# Side-chain replacements in a minibinder against an oomycete protein

The target was a putative restriction endonuclease domain-containing protein from Oomycota.

Target sequence: MNGDIELPGGAHVPAAPGRYHVDPPPDLNEVTDKRFFLEYDFPLLIVRDVASDAGSEMEKLEAHGQASDWKMNQRRSGYHIELDHAGYQFNLPSSSQEDAYQFQFIPSISYVDQSTWSAVSAQDKGKSYVPCVPTVVIERVTATEKVDSLHSKMSKFINCGTREGVVVDTRGDRVWVYNRGEEPTCEKLDTVLFDNWPEFELDCLAIRDARVRAGLK

Starting minibinder: SEEAEKKYEEYDKEFEELTKKMNKLRNNPPSSPEELKESRELSEEYVKVFRKLDISLDDFIESQ

Predicted structure:
Amino acid sequence: MNGDIELPGGAHVPAAPGRYHVDPPPDLNEVTDKRFFLEYDFPLLIVRDVASDAGSEMEKLEAHGQASDWKMNQRRSGYHIELDHAGYQFNLPSSSQEDAYQFQFIPSISYVDQSTWSAVSAQDKGKSYVPCVPTVVIERVTATEKVDSLHSKMSKFINCGTREGVVVDTRGDRVWVYNRGEEPTCEKLDTVLFDNWPEFELDCLAIRDARVRAGLK
Amino acid sequence: SEEAEKKYEEYDKEFEELTKKMNKLRNNPPSSPEELKESRELSEEYVKVFRKLDISLDDFIESQ
Repeated sequence: MNGDIELPGGAHVPAAPGRYHVDPPPDLNEVTDKRFFLEYDFPLLIVRDVASDAGSEMEKLEAHGQASDWKMNQRRSGYHIELDHAGYQFNLPSSSQEDAYQFQFIPSISYVDQSTWSAVSAQDKGKSYVPCVPTVVIERVTATEKVDSLHSKMSKFINCGTREGVVVDTRGDRVWVYNRGEEPTCEKLDTVLFDNWPEFELDCLAIRDARVRAGLK
Repeated sequence: SEEAEKKYEEYDKEFEELTKKMNKLRNNPPSSPEELKESRELSEEYVKVFRKLDISLDDFIESQ
């Protein structure tokens, strides 16, 4: 009991990485415990470490830096991005559940276009998990976030409205590219161009180089 | 309005300062547990500033 993560309605889960059955879907905006990344993939509550291995942390710095550089150049455009720690909550398009979200995820990098962001109420824009579907999602393979789990997470984003997705696997020398209505493709690790994120390019080799130059595996 | 623009400019300055910290870490990679913790805390600070920027920008655009 003490040390557990307290959920809405008085339920508790261990304060440890894992996947725990929780039904009905909790609203993660009501959870004040910030020791972990919390995600929800109906009917599983996912508890993830905030930190990864040192090499993956170096790659994170570079990847987030690239998105931040883009945001610096675009900050009067009304575009929205997120870099870890905050997320999205949403349902499949066919769902009629307006107050219970089947999916609540924290992507590594996400971009929300102006029309999507403008449709979110001012109150909802202040939430840790914003009730919208991001336009573009970028995920990164780490020691704790493997390709298979990231494929599953990405498929939920795409099926619920995300237009483009990328899973960067620097140690596997590949990127997986997702487009709405298409099968994902696997490409050699290289710069990723986006149709739905204006003027942003993801330099995946620079991400790997940040880890390699620091001498980390 | 002028109030909305001033608020946006204030948050824009905060964003510039956080970006400078990020770029220092990118150029001088963290090598200790303390430095790694600082880098993680920077990500949390970004979430707060991105929201302030985008909400204040919405207010500024609406006031045009």

All structures and binding effects here were computed, not measured, and may be mistaken.

## Step 1: D54G

In the binder's second helix, D54 formed a salt bridge with target K71, hydrogen-bonded to H80 and lay against W117. With glycine there, the design was more likely to bind, by the model, and became the current lead.

G54 gave up the side-chain contacts but made a backbone hydrogen bond to target W117, while binder T19 and Y46 gained hydrogen bonds to target S68. Removing the side chain probably let the helix settle closer.

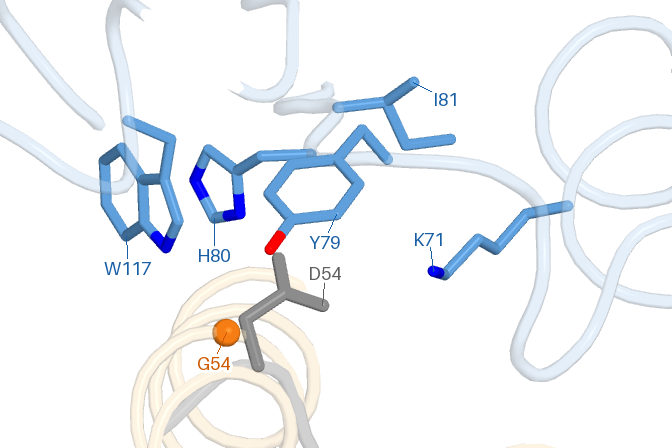
D54G beside target K71, H80 and W117, with the old side chain gray, the new residue orange and the target blue. The close-ups each come from a single predicted structure, whose polar contacts are dashed; the text follows the consensus of the predictions, so the two can differ.

## Step 2: E5W, T19V, G54W

Binder E5 grazed target R76, T19 touched target S68 and M72, and G54 bonded to target W117. The model rated the variant far less likely to bind than the current lead.

W5 and V19 held no lasting contact, and W54 leaned on target K71 without the backbone bond. Crowding at position 54 would fit step 1, though the other replacements may have contributed.

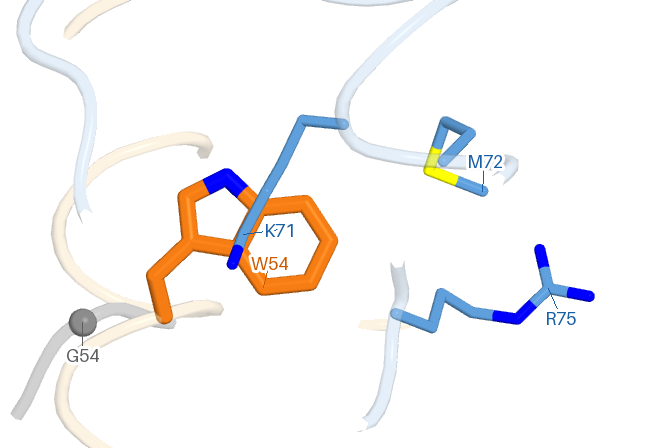
G54W near target K71, M72 and R75, with the old binder laid onto the new pose.

## Step 3: L25P, E44K, Y46I

Binder L25 rested on target L61, E44 on target H85, and Y46 on target S68 and L83. Predicted binding became much less likely.

The binder could not be placed reliably, leaving no contacts to read. Proline may have distorted the first helix, but its effect was not isolated.

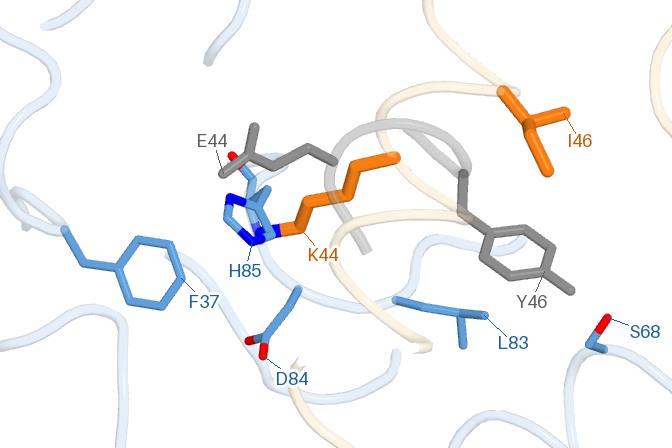
Y46I and E44K near target S68, L83 and H85, with the variant laid onto the earlier pose.

## Step 4: L53R

Binder L53, in the second helix, had no stable contact with the target. Arginine made the design far less likely to bind in the model.

R53 brought a positive charge close to target K71, and the bond from binder G54 to target W117 disappeared. Charge repulsion was the likely cause.

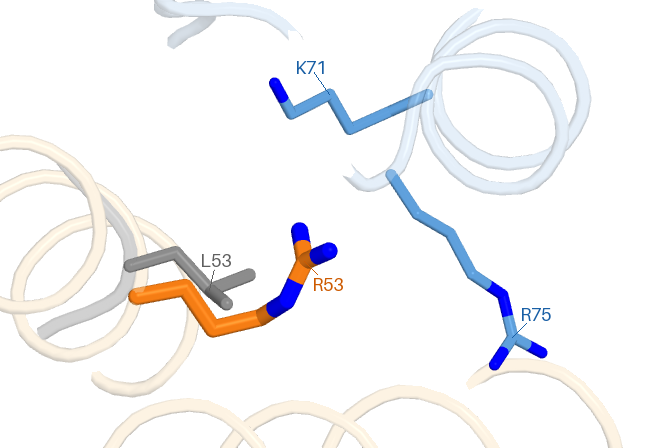
L53R with target K71 and R75.

## Step 5: R40P, L57R, F60W

Along the second helix, binder R40, L57 and F60 touched target A51, Y79 and R76, respectively. The modelled chance of binding fell sharply.

No dependable arrangement of the complex emerged. A proline within the helix was one plausible cause, since it cannot donate the backbone hydrogen bond that helices rely on.

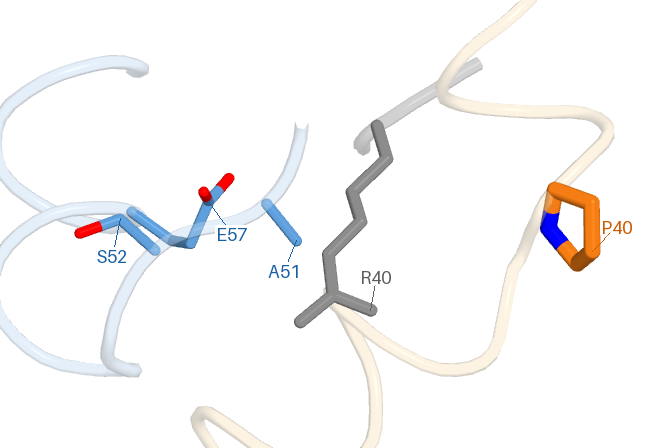
R40P near target A51, S52 and E57, with the variant laid onto the earlier pose.

## Step 6: R51H

Binder R51 paired with the charge of target E82 and hydrogen-bonded to the backbone of target K125 and K127. By the model, the histidine version was less likely to bind.

H51 made hydrogen bonds to target E82 and K125 but lost the salt bridge and the K127 bond. Shorter and mostly neutral, histidine apparently could not span these partners as arginine had.

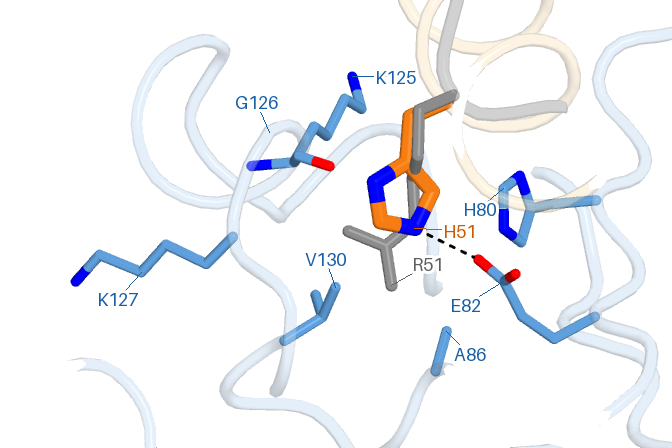
R51H with target E82, K125 and K127.

## Step 7: S43L, V47A, L57A

Binder S43 only brushed the target around K60, V47 sat against target H85 and A86, and L57 met target Y79. The predicted likelihood of binding hardly moved, and the current lead stayed.

L43 settled against target K60, while both alanines made only faint contact. Gains and losses may have cancelled.

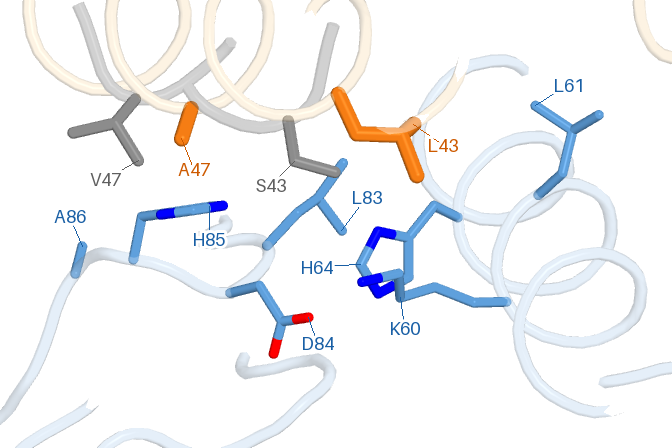
V47A and S43L with target K60, H64, H85 and A86.

## Step 8: E5Q, D12M, S39L

Binder D12 formed a salt bridge with target R75, while E5 and S39 skimmed target R76 and L61, respectively. The model found this variant about as likely to bind, and it was not kept.

Q5 made no stable contact, M12 lay along target R75, and L39 reached target L61 as binder M22 left it. Nonpolar contact perhaps offset the lost charge pair.

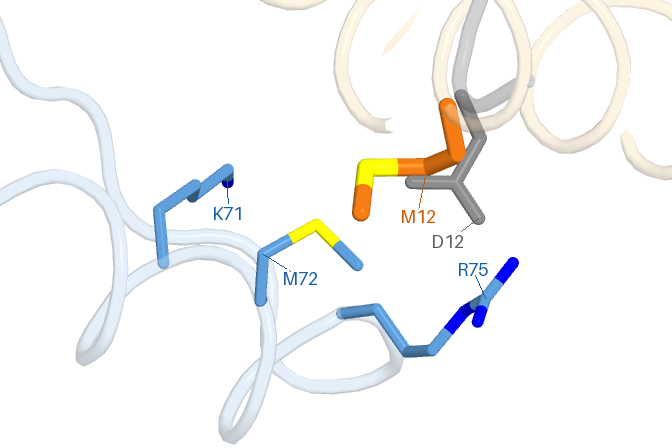
D12M with target K71, M72 and R75.

## Step 9: E16D, M22R, L57K

Binder E16 touched target M72 and paired with R75, M22 covered target L61 and G65, and L57 met target Y79. Together the replacements left the design far less likely to bind, as modelled.

The shorter D16 lost the salt bridge. R22 hydrogen-bonded to target S68, which lost its bonds to binder T19 and Y46, and K57 bonded to the backbone of target S77. Added positive charge may have suited this surface poorly, given target K71, R75 and R76.

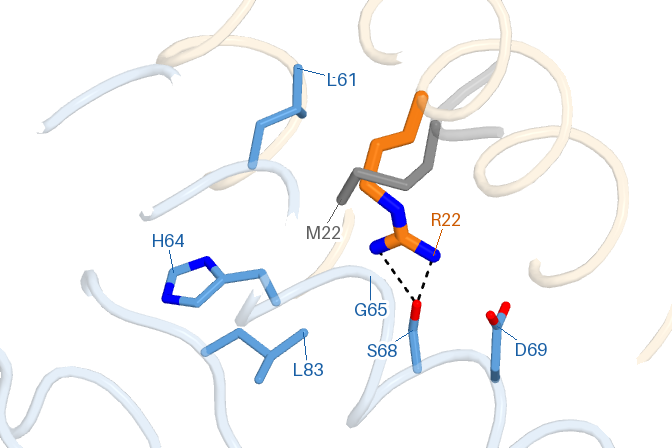
M22R with target L61, G65 and S68.

## Step 10: E38K

Binder E38, in the second helix, made no lasting target contact. Reversing its charge left predicted binding about equally likely, and the current lead was retained.

K38 also stayed clear of the target, which probably explained the tolerance.

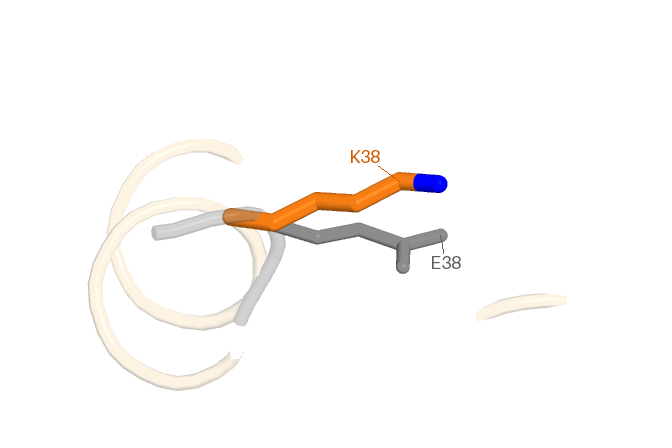
E38K, with no target residue near enough to draw.

## Step 11: E5N, Y46E, F50L

Binder E5 grazed target R76, Y46 touched target S68 and L83, and F50 lay on the target strand from I81 to L83. Binding was much less likely, according to the model.

No trustworthy placement was found. Putting glutamate beside the nonpolar target L83 may have been costly, but this step could not separate the replacements.

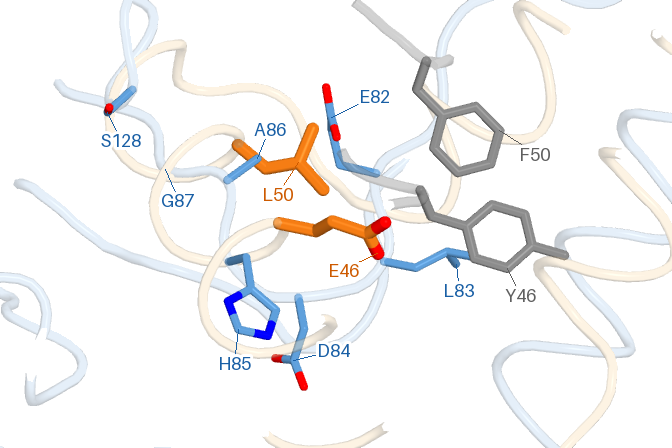
F50L and Y46E near target E82, L83 and H85, with the variant laid onto the earlier pose.

## Step 12: L36F, F50L, E62K

Binder L36 lightly touched target M58, F50 covered target I81 to L83, and binder E62 had no steady partner. This combination was more likely to bind, by the model, and joined D54G in the current lead.

F36 spread over target A54, E57 and M58, while L50 kept the strand contacts. K62 hydrogen-bonded to the backbone of target S118, despite lying near the positive target K125. The added contacts at both ends of the helix plausibly helped, though no replacement was tested alone.

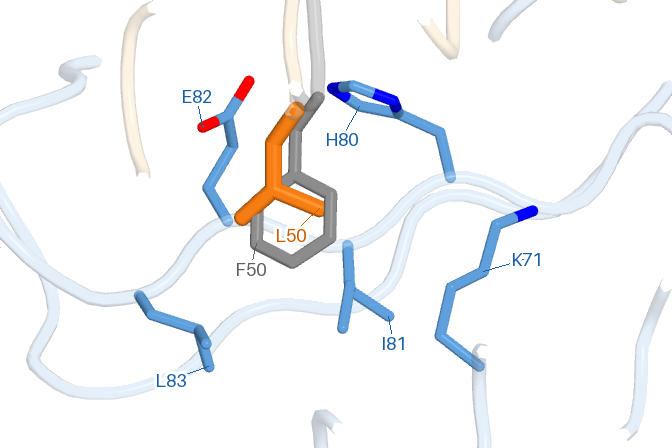
F50L with target I81, E82 and L83.

## Step 13: Y46L, R51H, L53R

Binder Y46 bonded to target S68, R51 linked target E82, K125 and K127, and L53 just reached target K71. Against the new lead, the variant was predicted less likely to bind.

L46 lost the hydrogen bond, H51 kept hydrogen bonds but no salt bridge, and R53 approached the like charge of target K71. The drawbacks inferred in steps 4 and 6 probably applied again.

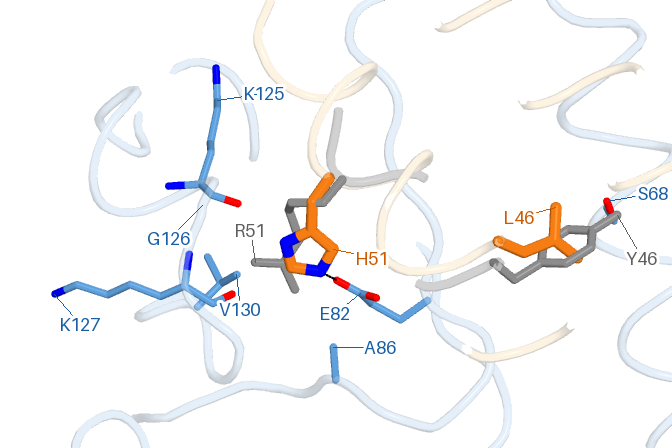
R51H and Y46L with target S68, E82, K125 and K127.

## Step 14: S43L, Y46L, L53R

Binder S43 skimmed target K60 and H85, Y46 contacted target S68 and L83, and L53 brushed target K71. The computed chance of binding dropped.

L43 nestled among target K60, H64, L83 and H85, but L46 scarcely reached its partners and R53 pressed against target K71. The extra packing seemingly could not offset those changes.

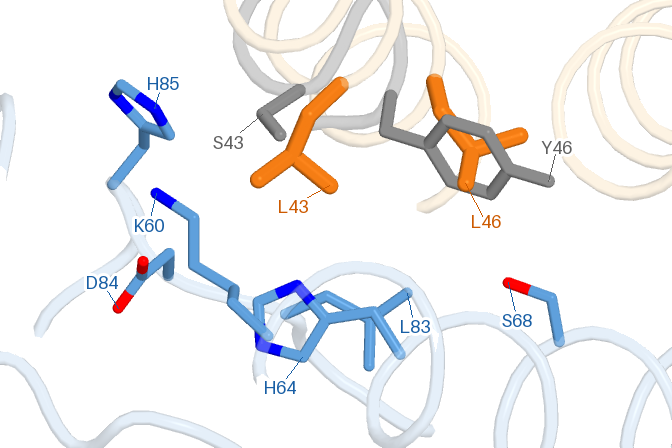
S43L and Y46L with target K60, H64, S68 and L83.

## Step 15: R26N

Late in the first helix, binder R26 formed salt bridges with target E62 and D69, bonded to the backbone of G65 and rested on L61. With asparagine, the model judged the design far less likely to bind.

The complex had no reliable pose. A short, neutral side chain presumably could not bridge the two acids, suggesting that R26 was an anchor.

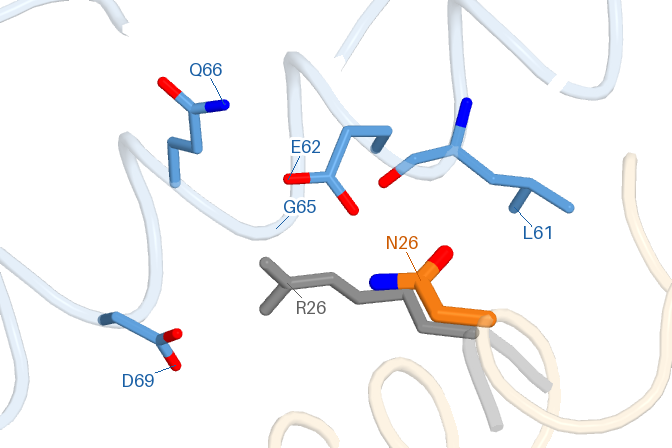
R26N with target L61, E62, G65 and D69.

## Step 16: L57T

Binder L57 lay along the target loop of R76, S77 and G78. Threonine was about as likely to bind in the model and was not carried forward.

T57 retained only the contact with target R76, so broad coverage of this loop seemed dispensable.

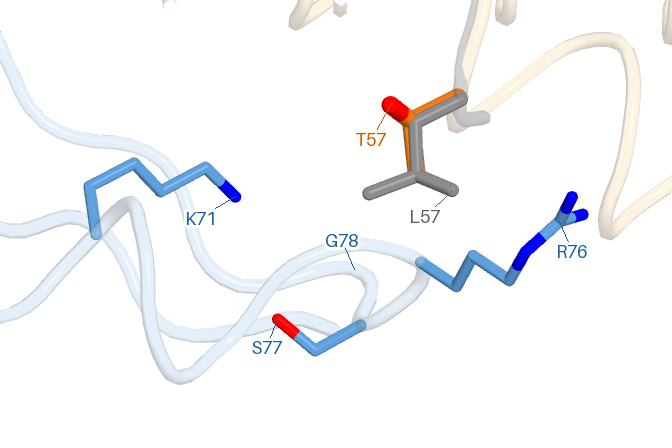
L57T with target R76, S77 and G78.

## Step 17: D12Y, F36M, L57Y

Binder D12 paired with target R75, F36 covered target A54, E57 and M58, and L57 lined target R76 to G78. The resulting design was less likely to bind, by prediction.

Y12 bonded to the target backbone at M72, and Y57 did so at R76 and G78. However, the salt bridge to target R75 went, M36 no longer reached target A54, and binder D58 lost its hold on target S118. These losses may have outweighed the new bonds.

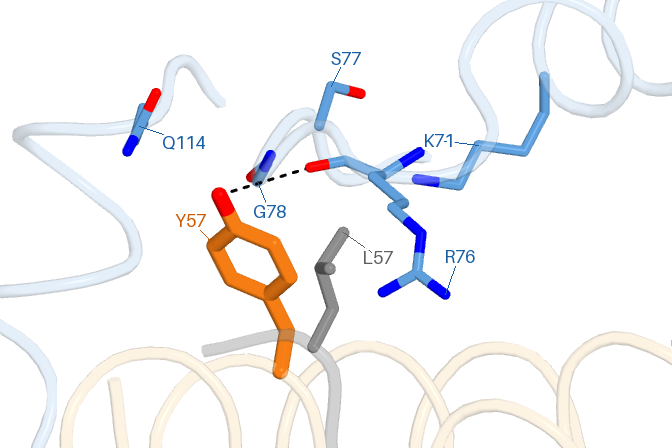
L57Y with target R76, S77 and G78.

## The final design

The best design came from step 12 and carried L36F, F50L, D54G and E62K. By the model, it was far more likely to bind than the start, with a confidently predicted interface.

Final sequence: SEEAEKKYEEYDKEFEELTKKMNKLRNNPPSSPEEFKESRELSEEYVKVLRKLGISLDDFIKSQ

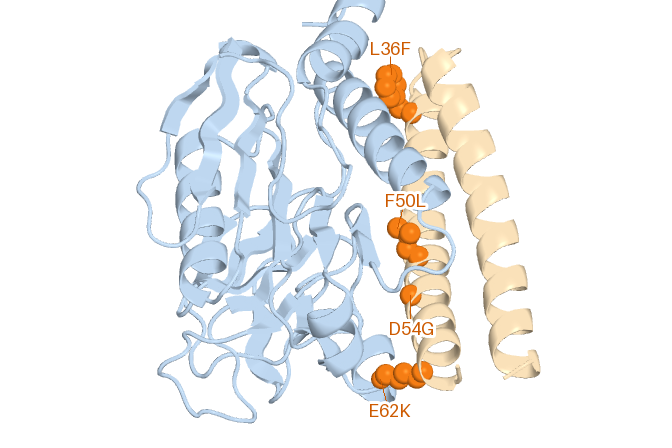
The final complex, with the target pale blue, the binder pale orange and the changed side chains as orange spheres.

## What this target wanted from a binder

Single replacements gave the clearest lessons. The predictions favored arginine at binder position 26, bridging target E62 and D69, and at 51, linking target E82 to the backbone of K125 and K127. At 54 they favored glycine, whose backbone bonded to target W117.

Combined replacements gave weaker support for an aromatic ring at binder position 36 against target A54 and M58, tyrosine at 46 beside target S68, and a nonpolar side chain at 50 on the target strand. Binder position 38 tolerated charge reversal, and 57 tolerated threonine.

The predictions argued against shortening either key arginine or placing a positive charge at binder position 53, near target K71. Less certainly, they also disfavored bulk at 54 and proline within either helix.